# Side-chain swaps in a minibinder for a DUF3768 protein

The target is a DUF3768 domain-containing protein from Rhodobacterales.

Target sequence: MTVNALSEPVKLTATMSPLQKNRTLNDHFRKTAKGGIVSISWGIHMLGRAEADTIMKKLGGAEGDSSCDAGSEHDSGEITVNSRRIYWEINYYNKAFDDMSLDSTNPDQTTRFMTLLLDSEL

Starting binder: MRIKRVPLSELDEERVLELLERGDVEGLARIAKVPVPENYRVSVRRLKSEESPEKPENILFAVSPNGSEIVFFIYEDEDGNEWLVVIIKE

Co-folded model of the target and the binder:
């Protein structure tokens, strides 16, 4: 259990650009799996719970960090785990989940939805 | 991309949960009154909430060879209302 991650809310400041705010929120979500929904593909699911957990751990660690393009809002990337290429992306929906979020930089208005796929499933 | 949500209170919740557990895309699509892509493959994940570990969150993901997708899951909003949510990508 990652109690420290739950007790350490994301800090956004007034000086951050919208890109910096989204990046901070996306990084936090990718690392904690909190504040949003995570969906994995059939191929990842069929690998079993232990392998899926390993993929999520690597995604939240240094491999996930390195998969993000410099200068991007870190909303997508690709990692390799046990010789499997895993594509990931984050999409922004509103809290009612009836449309896209009108302001992804505002976590009070946004539900993040992360999807993981094997490259063979692209 | 289109998103549809149906109040779970208007549905047979036990039935919806059973369909999610079984990966029954056609059953869920019928309940939500949405079309099903042809020749789809099913993807399923169980997500466990740290706050409710005995109440798994199932996400059912159907993808066709032409790239069409449909996703089903149960979502609880900030007021505690539960919805069957459908995300449709074409």
């Amino acid at each position: 259990m990652t109690v420290n991650a739950l007790s350490e809310p994301v800090k956004l400041t007034a000086t951050m650009s919208p890109l910096q705010k989204n990046r901070t929120l996306n990084d936090h979500f990718r690392k904690t799996a909190k504040g949003g929904i995570v969906s994995i593909s059939w191929g990842i699911h069929m690998l079993g719970r232990a392998e899926a957990d390993t993929i999520m751990k690597k995604l939240g660690g240094a491999e996930g960090d390195s998969s993000c393009d410099a200068g991007s809002e870190h909303d997508s990337g690709e990692i390799t785990v046990n010789s499997r290429r895993i594509y990931w992306e984050i999409n922004y929906y509103n809290k009612a989940f009836d449309d896209m979020s009108l302001d992804s930089t505002n976590p009070d208005q946004t539900t993040r939805f992360m999807t993981l796929l094997l490259d063979s499933e692209l | 991309m289109r998103i549809k949500r149906v109040p779970l209170s208007e549905l047979d919740e036990e039935r919806v949960l059973e369909l999610l557990e079984r990966g029954d895309v056609e059953g869920l699509a019928r309940i939500a009154k949405v079309p099903v892509p042809e020749n789809y493959r099913v993807s399923v994940r169980r997500l466990k909430s740290e706050e409710s570990p005995e109440k798994p969150e199932n996400i059912l993901f159907a993808v066709s060879p032409n790239g069409s997708e449909i996703v089903f899951f149960i979502y609880e909003d900030e007021d505690g209302n539960e919805w069957l949510v459908v995300i449709i990508k074409e």

Every structure and outcome here is a computer prediction, and none was measured at the bench.

## Round 1: Val42Asp and Leu47Phe

With these two loop swaps, the binder is predicted to bind more tightly than the starting design, and it becomes the current lead. Position 42 makes no lasting contact before or after, and Phe47 gives up the slight touch Leu47 had on the target's Ile37 and Val38. The pose shifts, but the contacts do not explain the gain.

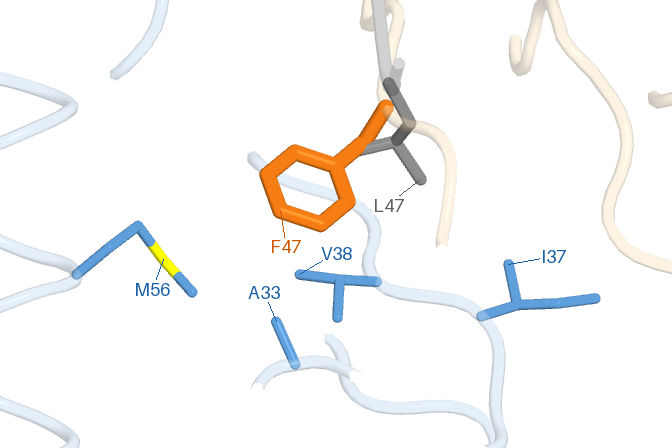
Leu47Phe near target Ile37 and Val38, with the old side chain gray, the new one orange and target residues blue. Only one of the repeated predictions is pictured each time, with dashes for its possible hydrogen bonds; the text counts only contacts that most of the models share.

## Round 2: Arg5Val, Ser49Thr, Glu50Arg and Val63Phe

This set ranks far lower than the current lead and yields no reliable pose. Only Arg5, on the binder's first strand, had a steady role, hydrogen-bonding to the backbone of target Ala96 and lying against Ala96, Phe97 and Asp98. Valine cannot make that side-chain bond, which may contribute.

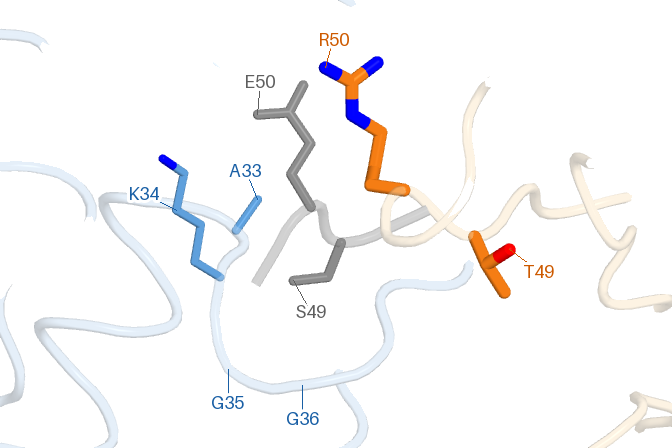
Glu50Arg and Ser49Thr, laid onto the earlier pose, near target residues Ala33 to Gly36.

## Round 3: Arg5Leu, Ser43Leu, Arg45Leu and Glu78Gly

The calculation strongly disfavors these swaps and cannot place the binder with confidence. Leucine, like valine, lacks Arg5's hydrogen-bonding group, while glycine removes the side chain that rested on target Lys95. Positions 43 and 45 had no steady contacts. Losing Arg5 is again a suspect, though not an isolated one.

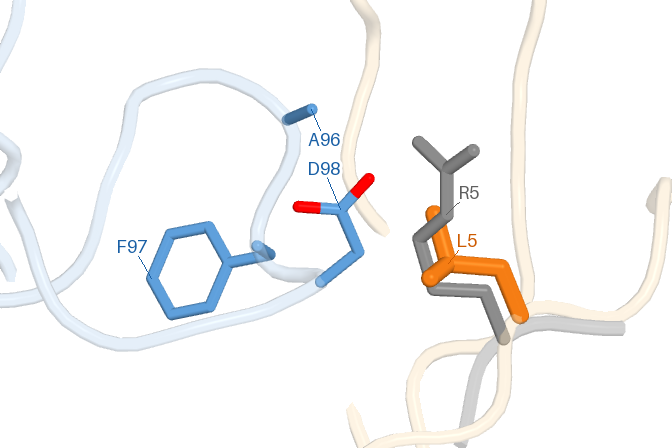
Arg5Leu beside target Ala96, Phe97 and Asp98.

## Round 4: Ser43Glu and Phe73Tyr

The pair is predicted to weaken binding sharply, leaving the pose uncertain. Ser43 had no stable partner, whereas Phe73, on the binder's third strand, sat against target Phe97 and Phe113. A hydroxyl may be costly among those nonpolar rings, although the new charge at 43 could also matter.

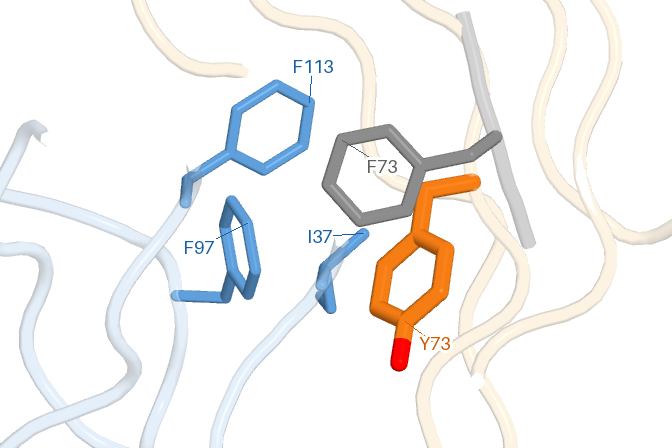
Phe73Tyr with target Ile37, Phe97 and Phe113.

## Round 5: Arg45Ser, Val85Phe and Ile87Tyr

This variant is expected to be a much weaker binder, and no dependable complex emerges. Arg45 had no steady contact, but on the fourth strand Val85 met target Phe97 and Ile87 met target Tyr93. Enlarging both neighbors at once may crowd that surface.

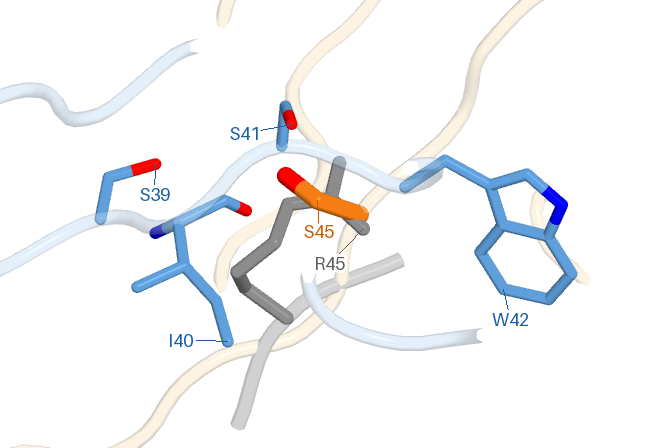
Arg45Ser, laid onto the earlier pose, near target residues Ser39 to Trp42.

## Round 6: Ser49Val, Lys55Val, Ile59Ser and Lys89Asn

Together these rank lower than the current lead. Neutral Asn89 loses the salt bridge that binder Lys89 made with target Glu89, a plausible cause. Val49 finds no partner, Val55 only grazes target Ile37, and Ser59 brushes target Ser39 as Ile59 did. New contacts elsewhere, binder Arg5 pairing with target Asp98 and binder Ile87 reaching target Phe113, do not compensate.

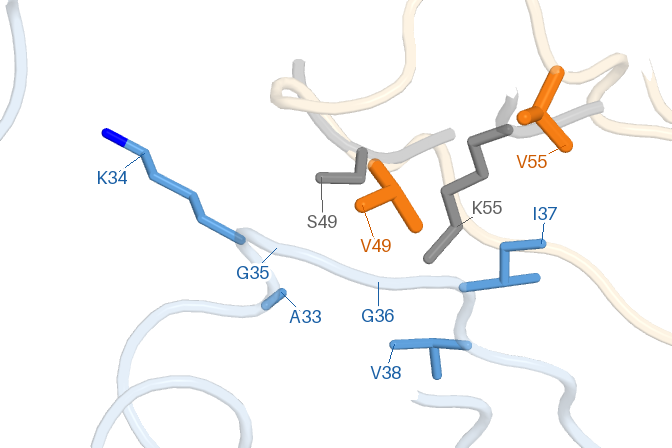
Ser49Val and Lys55Val near target residues Ala33 to Val38.

## Round 7: Arg41Phe, Arg45Lys, Asn58Tyr and Ile87Trp

This combination is predicted to bind far more tightly, and all four swaps carry forward in the new current lead. Where Ile87 touched only target Tyr93, Trp87 hydrogen-bonds to Tyr93 and spreads across Tyr93, Phe113 and Thr115. Tryptophan offers a broad ring and an NH donor, which suits this partly aromatic, partly polar face of the target's strands.

The other three positions make no steady contact, so Trp87 is the likeliest contributor, but it is not tested alone. The pose also shifts, and binder Arg5 gains a salt bridge to target Asp98.

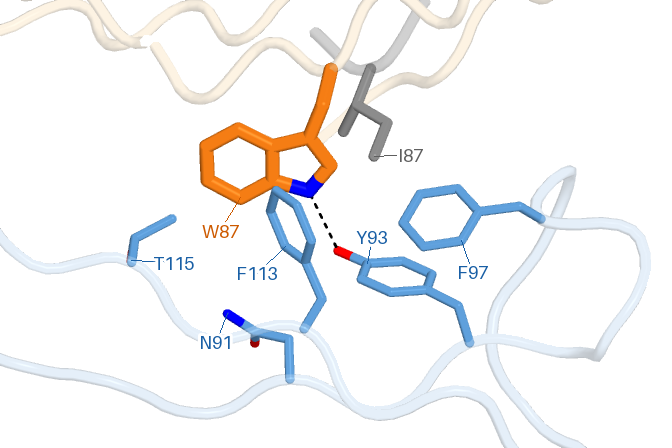
Ile87Trp with target Asn91, Tyr93, Phe97, Phe113 and Thr115.

## Round 8: Ile3Val, Val44Ala, Pro56Ala and Glu69Tyr

Predicted binding is much weaker for this set, with no trustworthy pose. All four positions touched the target: Ile3 at Tyr93, Phe97 and Asp98, Val44 at Trp42, Pro56 at His45, and Glu69 at Leu117. Trimming the first three may thin the packing, but their effects cannot be separated from that of the ring added at 69.

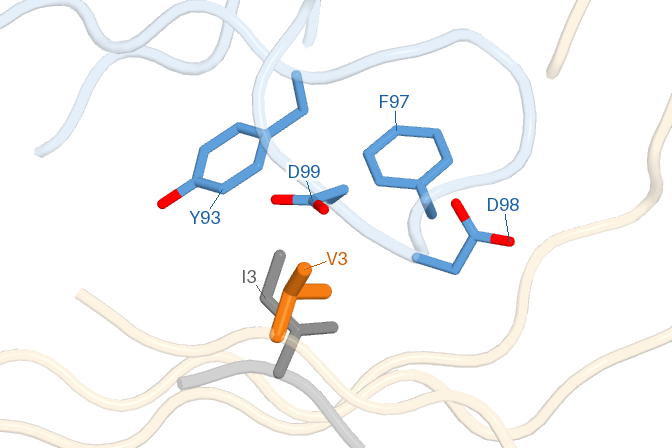
Ile3Val beside target Tyr93, Phe97, Asp98 and Asp99.

## Round 9: Glu50Leu, Glu54Ser, Tyr75Phe and Glu78Arg

These swaps rank far below the current lead, and the binder's placement becomes doubtful. Phenylalanine lacks the hydroxyl with which binder Tyr75 bonded to target Thr111 and the backbone of Lys95. Arg78 puts a positive charge where glutamate lay against that same lysine, inviting repulsion. Glu50 and Glu54 had little or no contact, but in all the binder loses three acidic side chains. Any of these changes might contribute.

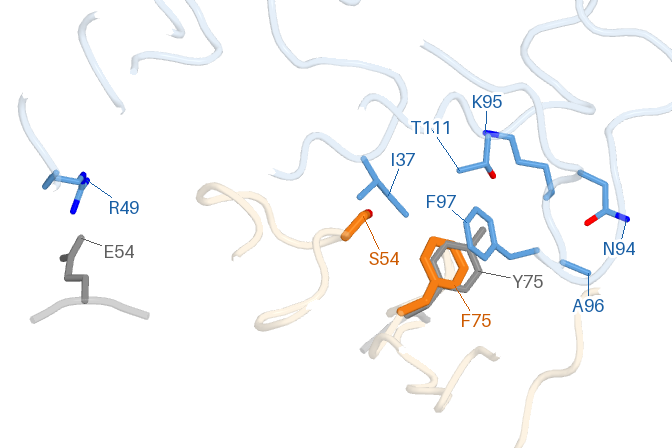
Tyr75Phe and Glu54Ser, with target residues including Arg49, Lys95, Phe97 and Thr111.

## Round 10: Glu21Arg, Phe61Trp and Lys89Ala

The trio is heavily disfavored by the calculation, which finds no convincing pose. Phe61, on the binder's second strand, nestled among target Ser39, Ile40, Ser41, Thr115 and Leu117, with its backbone bonded to that of Trp42. Tryptophan may be too large there. Ala89 also removes the salt bridge to target Glu89, while Glu21 had only skimmed target Trp42.

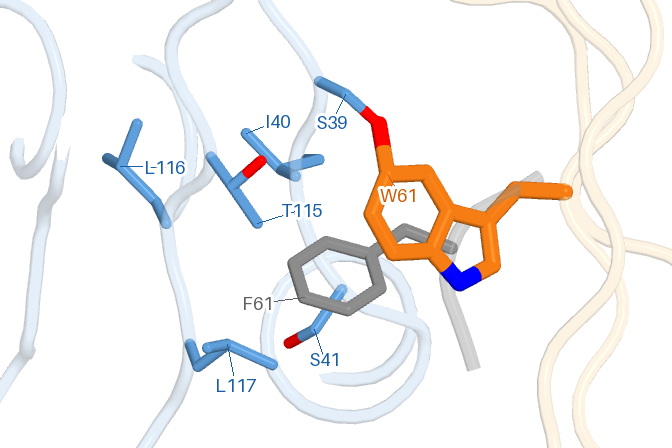
Phe61Trp among target residues Ser39 to Ser41 and Thr115 to Leu117.

## Round 11: Phe47Ile, Lys48Leu and Glu69Arg

These three are predicted to strengthen binding, and the variant takes over as the current lead. Arg69 keeps the contact with target Leu117 and adds a salt bridge to target Glu89, replacing a like charge with a complementary one. Ile47 settles against Trp42 and Met46 on a target helix, a nonpolar patch that Phe47 did not engage. Leu48 has no steady partner.

Elsewhere, binder Tyr58 now meets target Ile40 and hydrogen-bonds to Asp53, while binder Arg5 loses its salt bridge. The gain may have several sources.

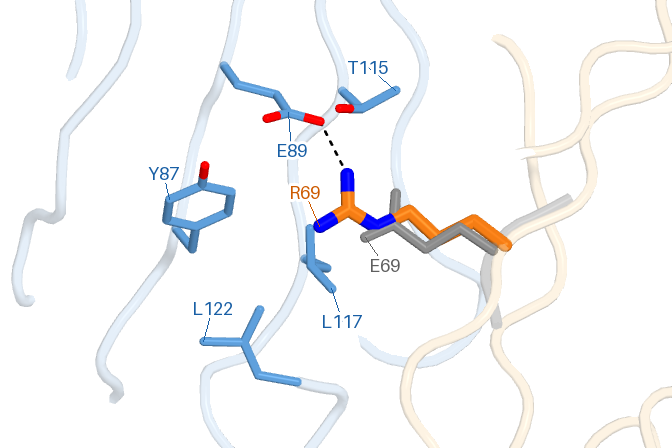
Glu69Arg with target Tyr87, Glu89, Thr115, Leu117 and Leu122.

## Round 12: Glu21Lys, Ile47Leu, Phe73Tyr and Tyr75His

A much weaker binder is expected from this group, whose pose is unresolved. Tyr73 again brings a hydroxyl to the nonpolar patch of target Ile37, Phe97 and Phe113, and His75 puts a smaller, more polar ring against Ile37 and Phe97. Leu47 reshapes the side chain that met the target helix, while Glu21 had scarcely any contact. The recurrence of Phe73Tyr is suggestive but not decisive.

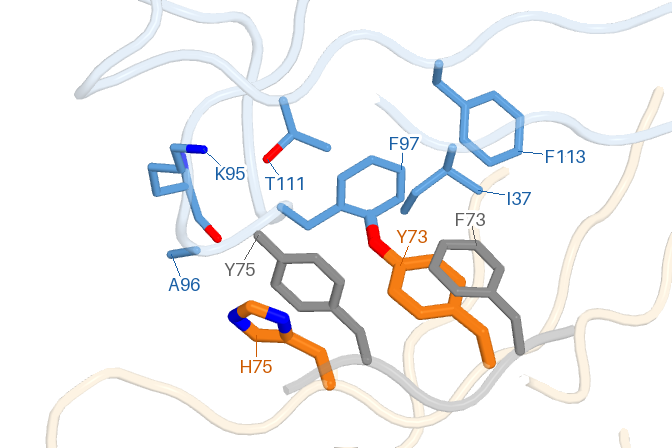
Tyr75His and Phe73Tyr, with target residues including Ile37, Phe97, Thr111 and Phe113.

## Round 13: Ser43Arg, Lys45Phe and Tyr75Phe

The variant ranks far lower and has no credible pose. Neither Ser43 nor Lys45 held a steady contact, so the only evident loss is Tyr75's hydrogen bonding to target Lys95 and Thr111. That alone does not establish the cause, because loop swaps can also alter the binder's shape.

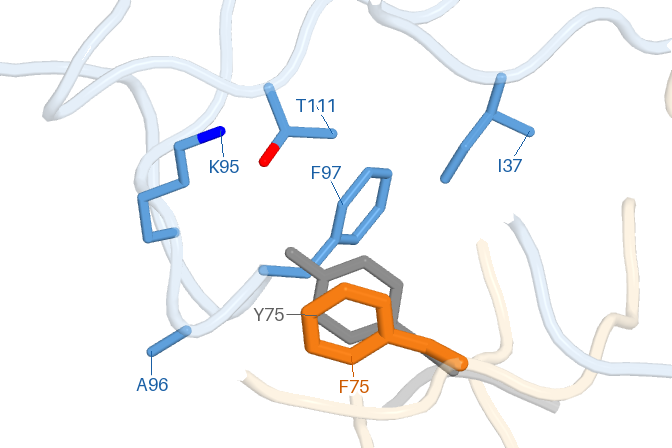
Tyr75Phe, laid onto the earlier pose, near target Ile37, Lys95, Phe97 and Thr111.

## Round 14: Arg5Tyr, Pro56Val and Lys89Arg

This design is predicted to bind far more weakly, with no settled placement. Tyrosine may be unable to reproduce Arg5's bond to the backbone of target Ala96. Arg89 keeps the charge facing target Glu89 but changes its geometry, and Val56 relaxes a proline constraint in a loop that only grazed target Met1. No single swap can be blamed.

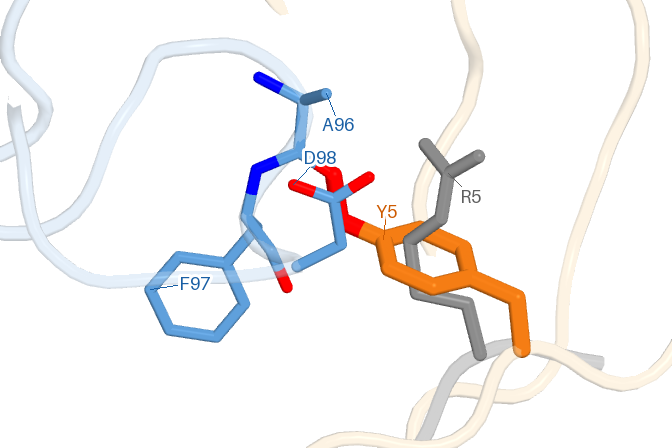
Arg5Tyr beside target Ala96, Phe97 and Asp98.

## Round 15: Arg22Gln, Phe61Met, Arg69Leu and Glu78Leu

The calculation disfavors this set by a wide margin. Leu69 still touches target Leu117 but cannot form the salt bridge to Glu89. Met61 keeps part of Phe61's packing, yet loses target Leu116 and Leu117 and the backbone bonds to Ile40 and Trp42. Binder Tyr58 also lets go of the target.

Leu78 stays against target Lys95, and Gln22 loses only a faint touch on target Trp42. The changes at 61 and 69 are therefore the more plausible causes.

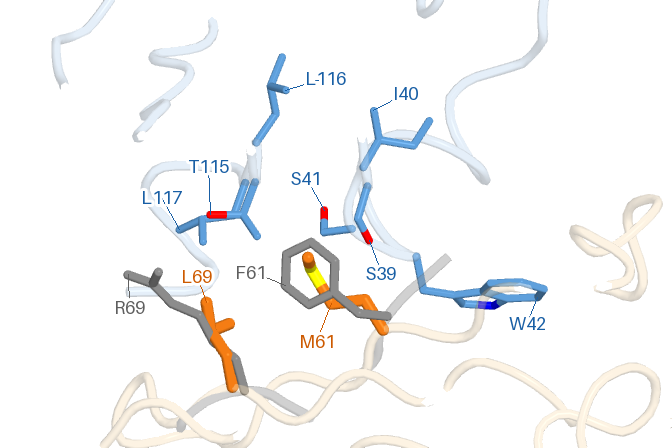
Phe61Met and Arg69Leu, with target residues Ser39 to Trp42 and Thr115 to Leu117.

## Round 16: Lys45Phe and Ser49Asn

These loop swaps are predicted to weaken binding greatly, and confidence in the pose disappears. Neither original residue had a steady partner, so the contacts offer no explanation. Lys45Phe was also present in round 13, which casts suspicion on it.

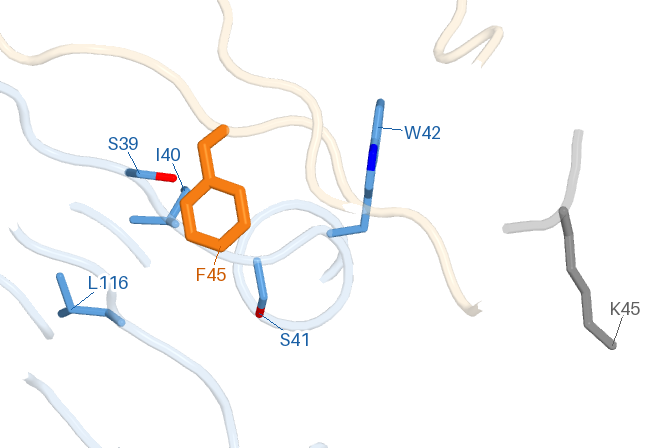
Lys45Phe, laid onto the earlier pose, near target residues Ser39 to Trp42 and Leu116.

## Round 17: Ser43Arg and Tyr75Phe

This pair ranks about level with the current lead, which stays in place. Phe75 loses the hydrogen bonds but remains against target Ile37 and Phe97, and adds Val3, Asn4, Ala5 and Ala96. Arg43 just reaches target Ser120 and Glu121. Extra packing may offset the missing hydroxyl.

Round 13 differs from this variant only by Lys45Phe, so that swap accounts for the large drop in this background.

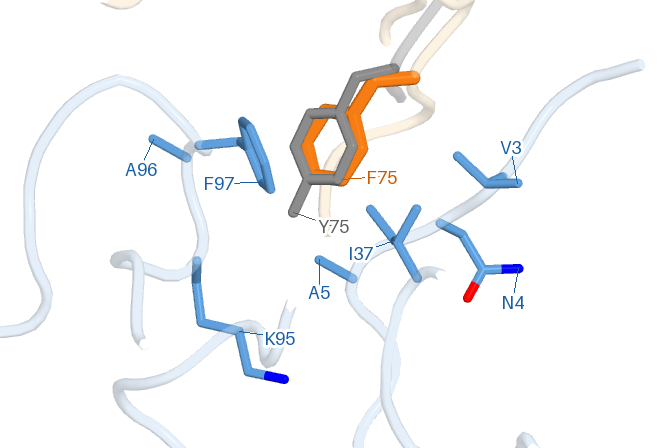
Tyr75Phe with target residues including Val3, Ile37, Ala96 and Phe97.

## Round 18: Tyr58Phe, Val71Ala and Ile74Phe

Predicted binding is essentially unchanged, and the current lead is retained. Phe58 loses Tyr58's hydrogen bond to target Asp53 and its packing on Ile40, Ala52 and Met56. Binder Ile59 also loses its backbone bonds to target Ser39 and Ile40. On the third strand, positions 71 and 74 have marginal contact at most.

Meanwhile, binder Pro53 gains target His45 and binder Val63 gains Leu117. These may compensate, or the lost contacts may be worth less than they appear.

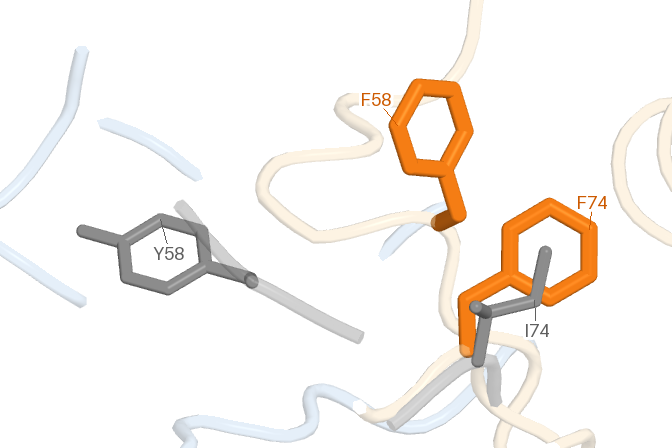
Tyr58Phe and Ile74Phe, with the old binder laid onto the new pose and no target residue near enough to draw.

## Round 19: Glu21Val, Glu57Arg and Leu60Phe

This variant is expected to be a weaker binder than the current lead. Leu60, on the second strand, fitted against target Ile40, Trp42 and His45, whereas Phe60 holds no steady contact. The pose shifts and binder Tyr58 disengages, perhaps because the rigid ring does not fit where leucine did. Positions 21 and 57 lose only glancing contacts with target Trp42 and Arg49.

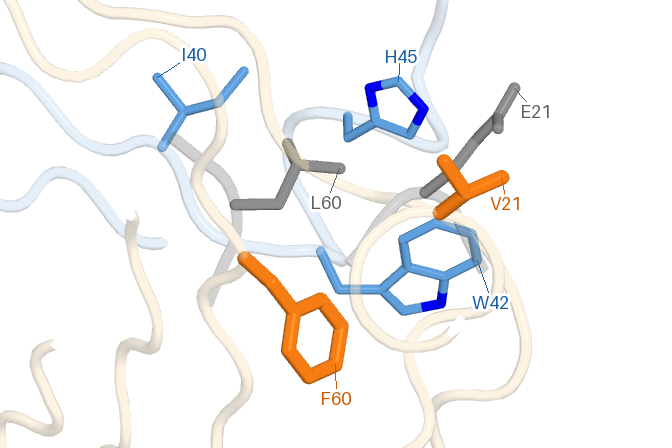
Leu60Phe and Glu21Val near target Ile40, Trp42 and His45.

## The final design

The best design is the one from round 11, which ranks far higher than the start and has a confidently predicted interface. It carries Arg41Phe, Val42Asp, Arg45Lys, Leu47Ile, Lys48Leu, Asn58Tyr, Glu69Arg and Ile87Trp.

Final sequence: MRIKRVPLSELDEERVLELLERGDVEGLARIAKVPVPENYFDSVKRILSEESPEKPEYILFAVSPNGSRIVFFIYEDEDGNEWLVVWIKE

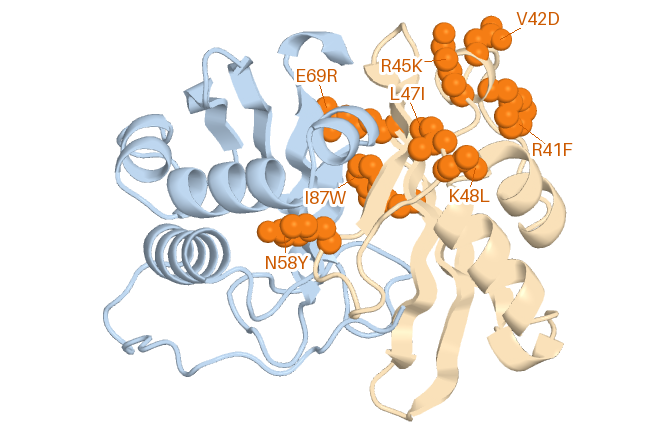
The final complex, with the target pale blue, the binder pale orange and side chains that differ from the start as orange spheres.

## What this target wants from a binder

The predictions favor nonpolar and aromatic cover over the target's Ile37, Tyr93, Phe97 and Phe113. The binder supplies it with Ile3, Phe73, Val85, Trp87 and a ring at 75, where the hydroxyl appears optional. They also favor a binder strand paired with the target's Ser39 to Trp42 stretch, with Phe61 reaching Leu117, and aliphatic Leu60 and Ile47 against the helix bearing Trp42.

Among polar contacts, the calculations prefer Arg69 and Lys89 facing target Glu89, and Arg5 bonded to the backbone of target Ala96. Tyr58's bond to target Asp53 seems dispensable.

The clearest thing to avoid is phenylalanine at binder position 45, even though the lysine there makes no steady contact. The predictions also lean against tyrosine at 73, phenylalanine at 60, replacing Phe61 or Arg5, and removing positive charge near target Glu89. Those swaps always came with others, so these preferences remain inferences.